Interviewer: The target is the DOMON-like domain-containing protein from Desulfobulbaceae bacterium A2.

Target sequence: MQAAGRQCCSLVPWPGSVLPPDLSVTCQLVRDGVTFSLRYRLAGELAGLALPEALARPERRDGLWQESCFEFFVKPAGGSGYWEGNISPAGHWNLYYFSDYRLGMCQETAVMPPVVRQERQARSLLLEVGFSFERLLTPVTPCCLALSAVVRTTAGQTSYWALNHPASQPDFHHRQGFIFSL

Starting minibinder: MKSKVAIKLLNENLARIDYVDEDGETWTYVINIKALPKGIKNGDLSEEVREALRKLRELLERLRRA

Predicted structure:
Amino acid sequence: MQAAGRQCCSLVPWPGSVLPPDLSVTCQLVRDGVTFSLRYRLAGELAGLALPEALARPERRDGLWQESCFEFFVKPAGGSGYWEGNISPAGHWNLYYFSDYRLGMCQETAVMPPVVRQERQARSLLLEVGFSFERLLTPVTPCCLALSAVVRTTAGQTSYWALNHPASQPDFHHRQGFIFSL
Amino acid sequence: MKSKVAIKLLNENLARIDYVDEDGETWTYVINIKALPKGIKNGDLSEEVREALRKLRELLERLRRA
Repeated sequence: MQAAGRQCCSLVPWPGSVLPPDLSVTCQLVRDGVTFSLRYRLAGELAGLALPEALARPERRDGLWQESCFEFFVKPAGGSGYWEGNISPAGHWNLYYFSDYRLGMCQETAVMPPVVRQERQARSLLLEVGFSFERLLTPVTPCCLALSAVVRTTAGQTSYWALNHPASQPDFHHRQGFIFSL
Repeated sequence: MKSKVAIKLLNENLARIDYVDEDGETWTYVINIKALPKGIKNGDLSEEVREALRKLRELLERLRRA
């Protein structure tokens, strides 16, 4: 079995979003067996963005997408189900399972807490996360992945970032966003 | 072995760049064509991928004129 290559992308905000100029979100993704390693970089003018500080003891929490949040989706071959992973700038996280497009949402119980590392600079927030799917996948199970982010300003404005926006409203679950085959 | 770069339009919004470096490691870049000037930062890219992006940008500018 050949090791999967490194996947890289830039996300784009939903058209017409109110954002600081020159803000960018870029991602890297690599798979090693049942572990997906992700790197999100938010770069630009960060002062007006709601980016909570990293915590020493992050927790599993529901509803993280209501604030600034980095997201990924994993859909294994051979079925309709998939997972959604959420990681906040503070390091809080969750993993949900869906039995089909936006159906049957539940918190996934067969998961260990991810390894999360943050690095913040004046114009850059780096978030690295390793998620193990040891009890959910085999090392050879083919998967398609999607990457996205929610960026909220301190003024309460929300922007939705994805590889593309094929629907008439933001939809991170849209099948056309599952571009990365790993 | 020489490095290889391949570029492909996935759809009207997305392009894929596949790159095999000198060590045989594979890299895939997926970029949004409409956000190309605001997309991937040049600091983390190989020379081959940068050249592929320059050619893609040139092609896309020609398509916009059509």

Designer: Every structure and outcome here is computed by modelling, not measured.

Interviewer: Should Leu14Asp/Ala35Val/Gly39Leu/Ile40Val be considered a downgrade from the starting design?

Designer: Yes, a large predicted downgrade, with no reliable placement on the target. The binder's Leu14 originally rests against target Leu163, Asn164 and Ile179, and its Ala35 against target Val12. A charged aspartate probably suits that greasy patch poorly, though the other edits may contribute.

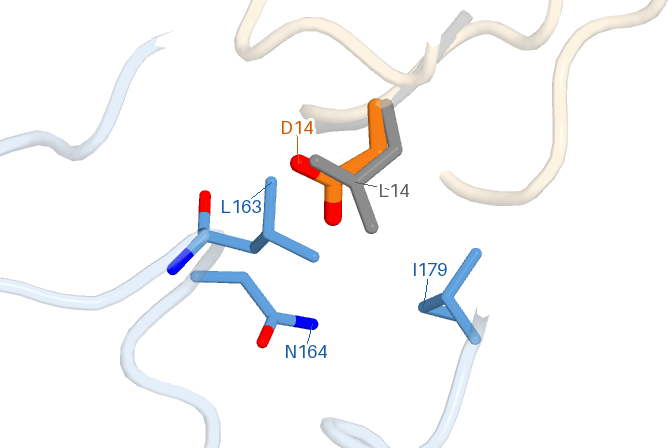
Leu14Asp, overlaid on the earlier pose near target Leu163, Asn164 and Ile179, with the old side chain gray, the new one orange and target residues blue. In every panel, a dashed line is a polar contact in that particular model; the text follows the consensus of the predictions, so the two can differ.

Interviewer: Is the binder improved by Trp27Tyr/Asn42Asp/Leu63Arg?

Designer: It appears so in the predictions, and this becomes the baseline. In the binder's third strand, Tyr27 keeps tryptophan's contact with target Arg6 but gives up Cys8. Asp42, in the first helix, grazes target Arg41, while Arg63 makes no lasting contact. These small differences don't clearly explain the gain.

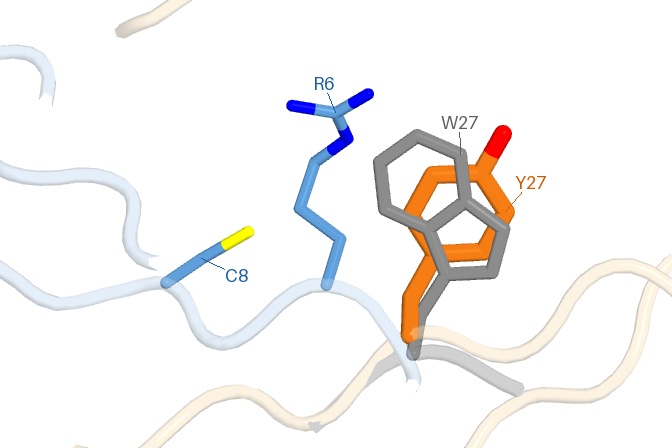
Trp27Tyr beside target Arg6 and Cys8.

Interviewer: Tell me plainly whether Leu14Ile/Tyr29Gln/Lys38Leu helps or harms binding.

Designer: It harms predicted binding, so the baseline stays. The binder shifts, and its Ile14 holds target Leu163 and Ile179 but loses Asn164. Gln29 meets target Cys8 as tyrosine did, while Leu38 drops lysine's faint contact with target Ser10. Isoleucine's different branching may fit less well, but no edit is isolated.

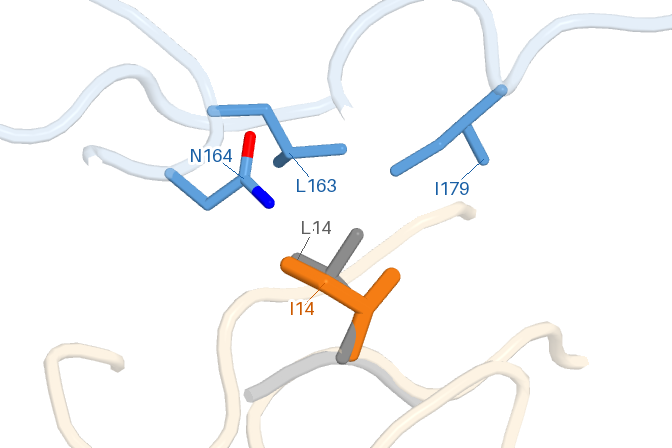
Leu14Ile with target Leu163, Asn164 and Ile179.

Interviewer: I need a binder at least as good as the baseline. Does Val30Thr clear that bar?

Designer: No, it is predicted to fall far short, and its position on the target becomes uncertain. The binder's Val30 pairs its backbone with target Cys8 and tucks its side chain against Leu163, Ile179 and Phe180. Threonine has nearly the same shape but replaces a methyl with a hydroxyl, which is likely costly to bury among nonpolar groups.

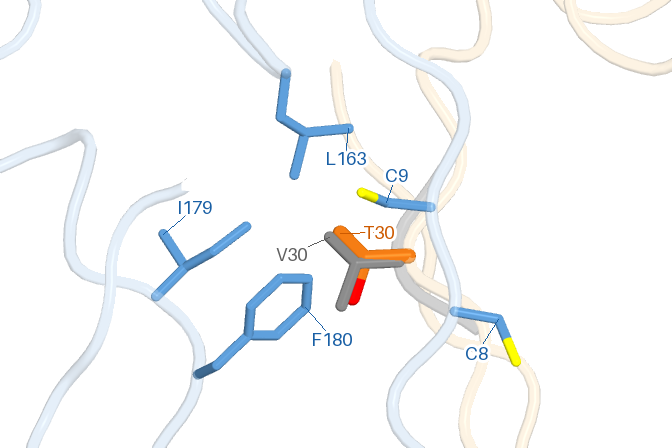
Val30Thr among target Cys8, Leu163, Ile179 and Phe180.

Interviewer: Would Thr28Glu/Tyr29Leu/Asn32Tyr tighten or loosen the grip on the target?

Designer: Loosen it greatly, according to the model, which finds no dependable complex. All three lie in the binder's third strand. In the baseline, Thr28 pairs with the backbone of target Arg6 and Cys8, Tyr29 leans on Cys8, and Asn32 touches Val12 and hydrogen-bonds to the Leu163 backbone. Losing threonine's strand preference or crowding position 32 could each disturb this.

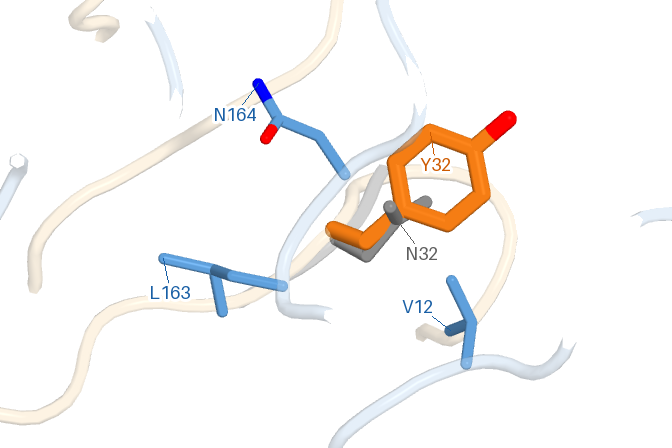
Asn32Tyr, overlaid on the earlier pose near target Val12, Leu163 and Asn164.

Interviewer: Is Leu10Phe/Tyr27Lys/Ile40Val a downgrade?

Designer: Yes, a severe one in the predictions, leaving the binding mode unresolved. The binder's Leu10 and Ile40 only brush target Ile179 and Ser10, respectively, so changing them may matter more to its own fold. Lys27 also puts a positive charge where tyrosine lay against target Arg6, inviting repulsion.

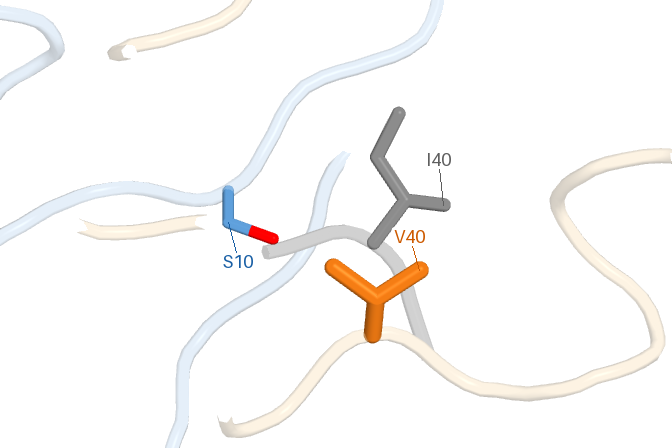
Ile40Val, overlaid on the earlier pose near target Ser10.

Interviewer: Does Tyr27Met/Tyr29Phe/Val30Tyr/Lys41Glu improve the binder?

Designer: It appears not; predicted binding worsens sharply, with no trustworthy pose. The binder loses the ring that meets target Arg6, the hydroxyl of Tyr29 near target Cys8, and Lys41's light touch on target Thr26. Tyrosine may also be too large for valine's place against target Leu163, Ile179 and Phe180, though these effects can't be separated.

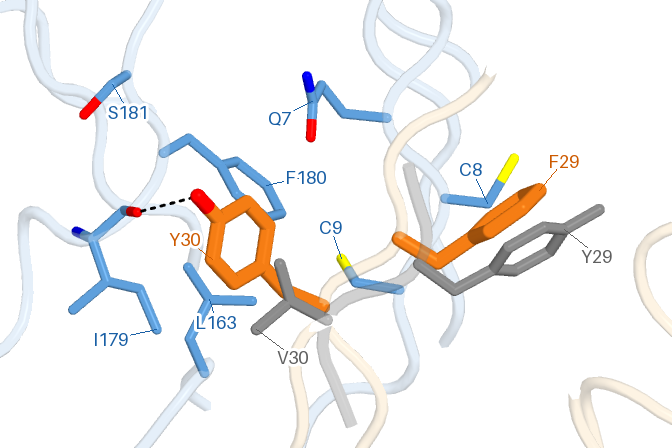
Val30Tyr and Tyr29Phe with target Cys8, Leu163, Ile179 and Phe180.

Interviewer: Plainly, does Asp42Tyr help or harm?

Designer: It helps predicted binding and is carried forward. Where the binder's aspartate merely skimmed target Arg41, tyrosine lies against target Cys9 and hydrogen-bonds to the Ser10 backbone. The gain belongs to this edit, probably because a long ring with a polar tip lets the helix reach the target's strand.

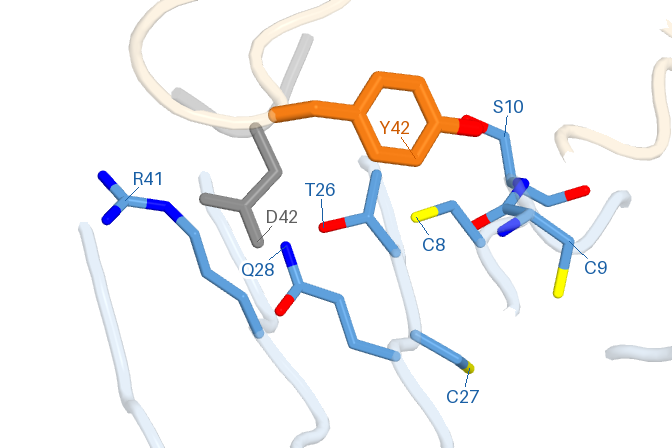
Asp42Tyr with target Cys9, Ser10 and Arg41.

Interviewer: Is Asn32Pro at least as good as that baseline?

Designer: No, the prediction puts it far below. The binder's proline keeps the contact with target Val12 and adds Ser10, but the hydrogen bond to the Leu163 backbone disappears. Proline cannot donate such a bond, and in this setting its packing apparently fails to compensate.

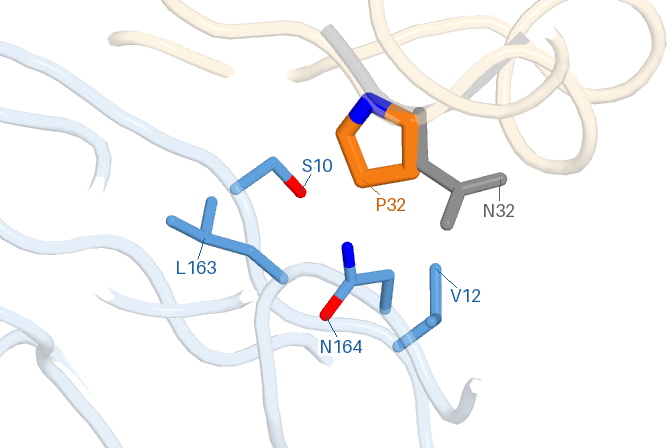
Asn32Pro near target Ser10, Val12 and Leu163.

Interviewer: Would Asn32Pro/Gly39Ala/Asp44Glu tighten or loosen the grip?

Designer: Tighten it, the model predicts, making this the baseline. The binder repositions, and its Pro32 now reaches target Leu163 as well as Ser10 and Val12. Ala39 lightly touches target Ser10. In a binder loop, Glu44 forms salt bridges with target Arg39 and Arg41, where the shorter aspartate had no steady partner.

The binder's Val30 also gains backbone pairing with target Ser10, and its Lys38 engages target Asp22 and Leu23. Binder Thr28 lets go of target Gln7, and binder Tyr42 of target Cys9. Since proline alone loses, the gain depends on one or both accompanying edits, plausibly through glutamate's longer reach.

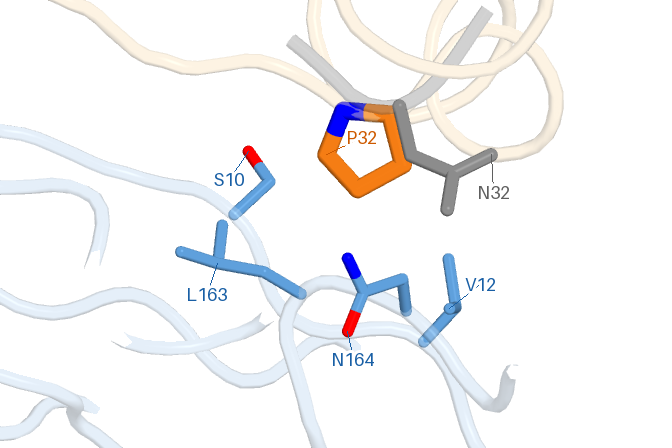
Asn32Pro with target Ser10, Val12 and Leu163.

Interviewer: Should Tyr29Phe/Ile31Thr/Lys38Arg count as a downgrade?

Designer: Yes, a steep predicted downgrade, and the model cannot place it with confidence. In the baseline, binder Tyr29 rests on target Cys8, Ile31 grazes target Ser10, and Lys38 lies against target Asp22 while hydrogen-bonding to the Pro21 and Leu23 backbones. Arginine's broader tip might not fit there, or threonine might weaken the binder's core. The contacts don't settle it.

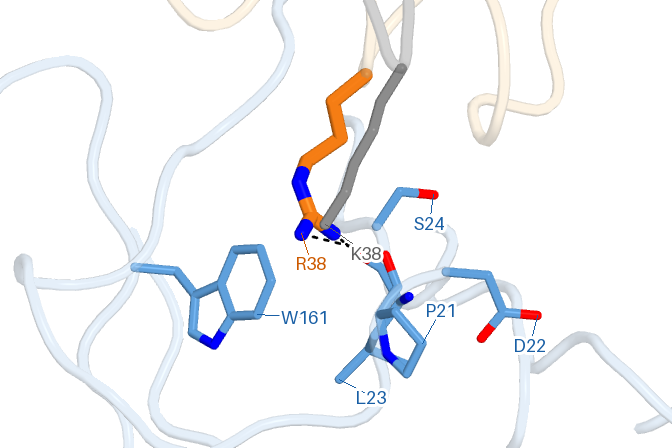
Lys38Arg beside target Pro21, Asp22 and Leu23.

Interviewer: Is the binder improved by Val30Tyr/Pro32Ile/Tyr42Asp/Glu44Phe?

Designer: It appears not; modelled binding is much worse, and no convincing arrangement emerges. Binder Val30 and Pro32, which both meet target Leu163, become bulkier. Position 42 loses its ring and brings a negative charge toward target Asp22, while Phe44 cannot form salt bridges with the target's arginines. Any of these could be responsible.

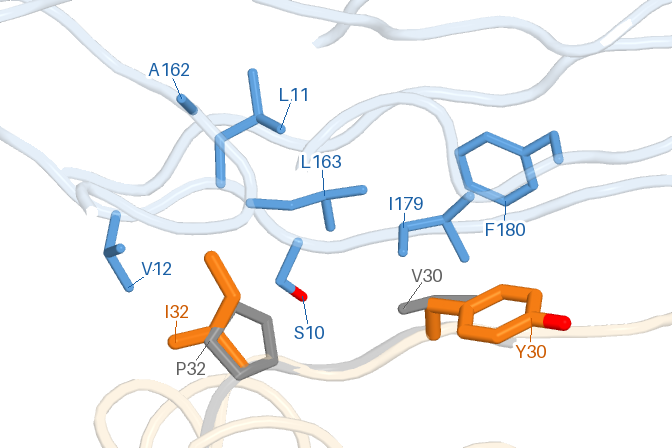
Val30Tyr and Pro32Ile, overlaid on the earlier pose near target Ser10, Val12, Leu163 and Phe180.

Interviewer: Tell me whether Tyr27Gln helps or harms.

Designer: It harms predicted binding greatly. The binder's glutamine still touches target Arg6 and even hydrogen-bonds to it, and its Tyr29 picks up target Cys9 and Ser10. However, binder Thr26 loses its backbone pairing with target Arg6, Lys38 leaves target Asp22, and Glu44 loses its salt bridge to target Arg39. The ring may hold the strand in a way that supports those other contacts.

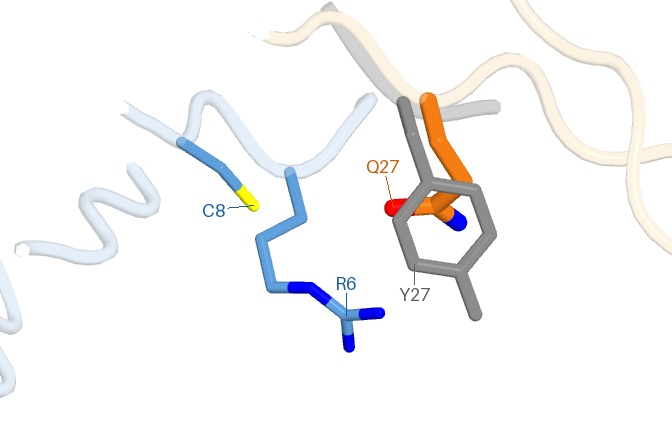
Tyr27Gln beside target Arg6 and Cys8.

Interviewer: Does Leu14Ala/Tyr27Gly/Pro32Gln at least match the baseline?

Designer: No, it is computed to fall far short, without a well-defined pose. Binder Ala14 offers little to replace leucine against target Leu163 and Ile179, and Gly27 leaves no side chain for target Arg6. Gln32 puts a flexible polar group where proline met target Ser10, Val12 and Leu163. Lost packing and a floppier strand are both plausible causes.

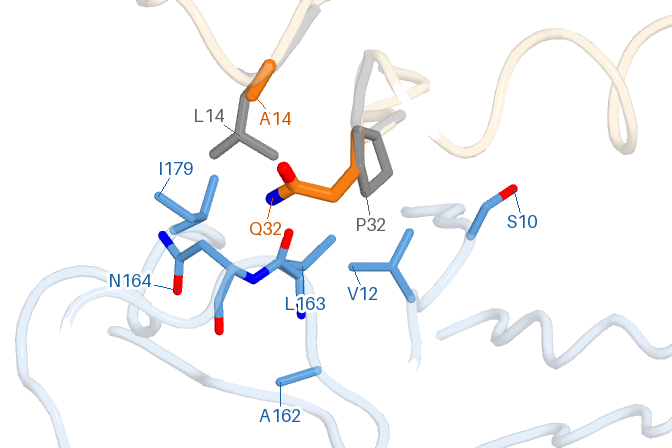
Pro32Gln and Leu14Ala, overlaid on the earlier pose near target Ser10, Val12, Leu163 and Ile179.

Interviewer: Would Leu9Met/Val30Ile/Lys38Leu/Glu58Ala tighten or loosen the grip?

Designer: The predicted grip tightens, and these edits are kept. The binder's Ile30 preserves backbone pairing with target Cys8 and Ser10 and nonpolar contact with Leu163 and Phe180, though not Ile179. Leu38 gives up lysine's hydrogen bonds and only skims target Pro21 through Ser24. Meanwhile, binder Lys41 gains a salt bridge with target Asp22, and Tyr42 gains target Ser24 and Ala43. Met9 and Ala58 have no lasting target contacts. Removing Lys38 may free the aspartate for Lys41, but no single edit can take the credit.

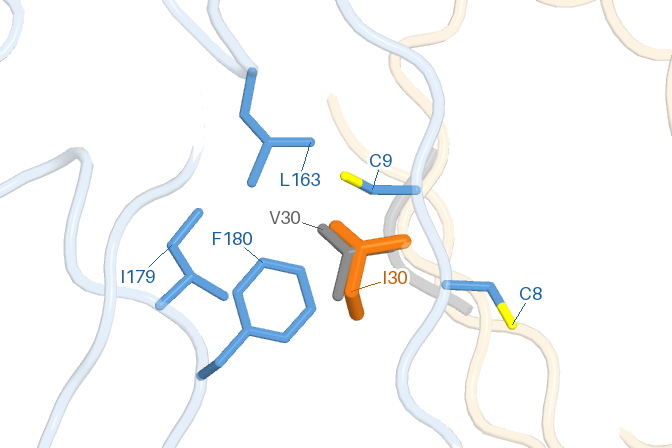
Val30Ile among target Cys8, Leu163, Ile179 and Phe180.

Interviewer: Which candidate is best overall?

Designer: That last one, which has a confidently modelled interface and is predicted to bind far better than the starting design.

Final minibinder: MKSKVAIKMLNENLARIDYVDEDGETYTYIIPIKALPLAIKYGELSEEVREALRKLRALLERRRRA

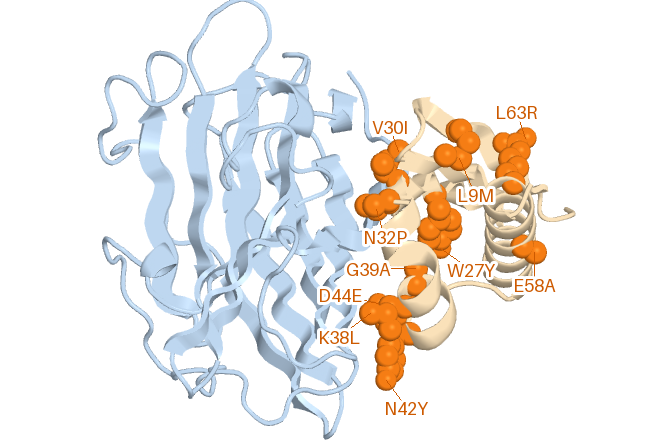
The whole final complex, with the target pale blue, the binder pale orange and side chains that differ from the start as orange spheres.

Interviewer: What does this target want from a binder?

Designer: The predictions favor a strand that pairs through binder positions 26, 28 and 30 with the backbone of target Arg6, Cys8 and Ser10. Along it, they favor an aromatic ring at 27 against target Arg6, tyrosine at 29 against Cys8, and valine or isoleucine at 30 against Leu163 and Phe180. Proline at 32 suits target Val12 and Leu163, but only alongside other edits.

Beyond the strand, they favor binder Lys41 opposite target Asp22 and binder Glu44 opposite target Arg39 and Arg41. Between them, binder Tyr42 combines packing with hydrogen bonds to target Asp22 and Arg123.

The clearest things to avoid are a polar side chain at binder position 30, trading the ring at 27 for glutamine, and introducing Pro32 alone. Tyrosine at 30 and replacements for Leu14 also look unfavorable, though they appear only in combinations.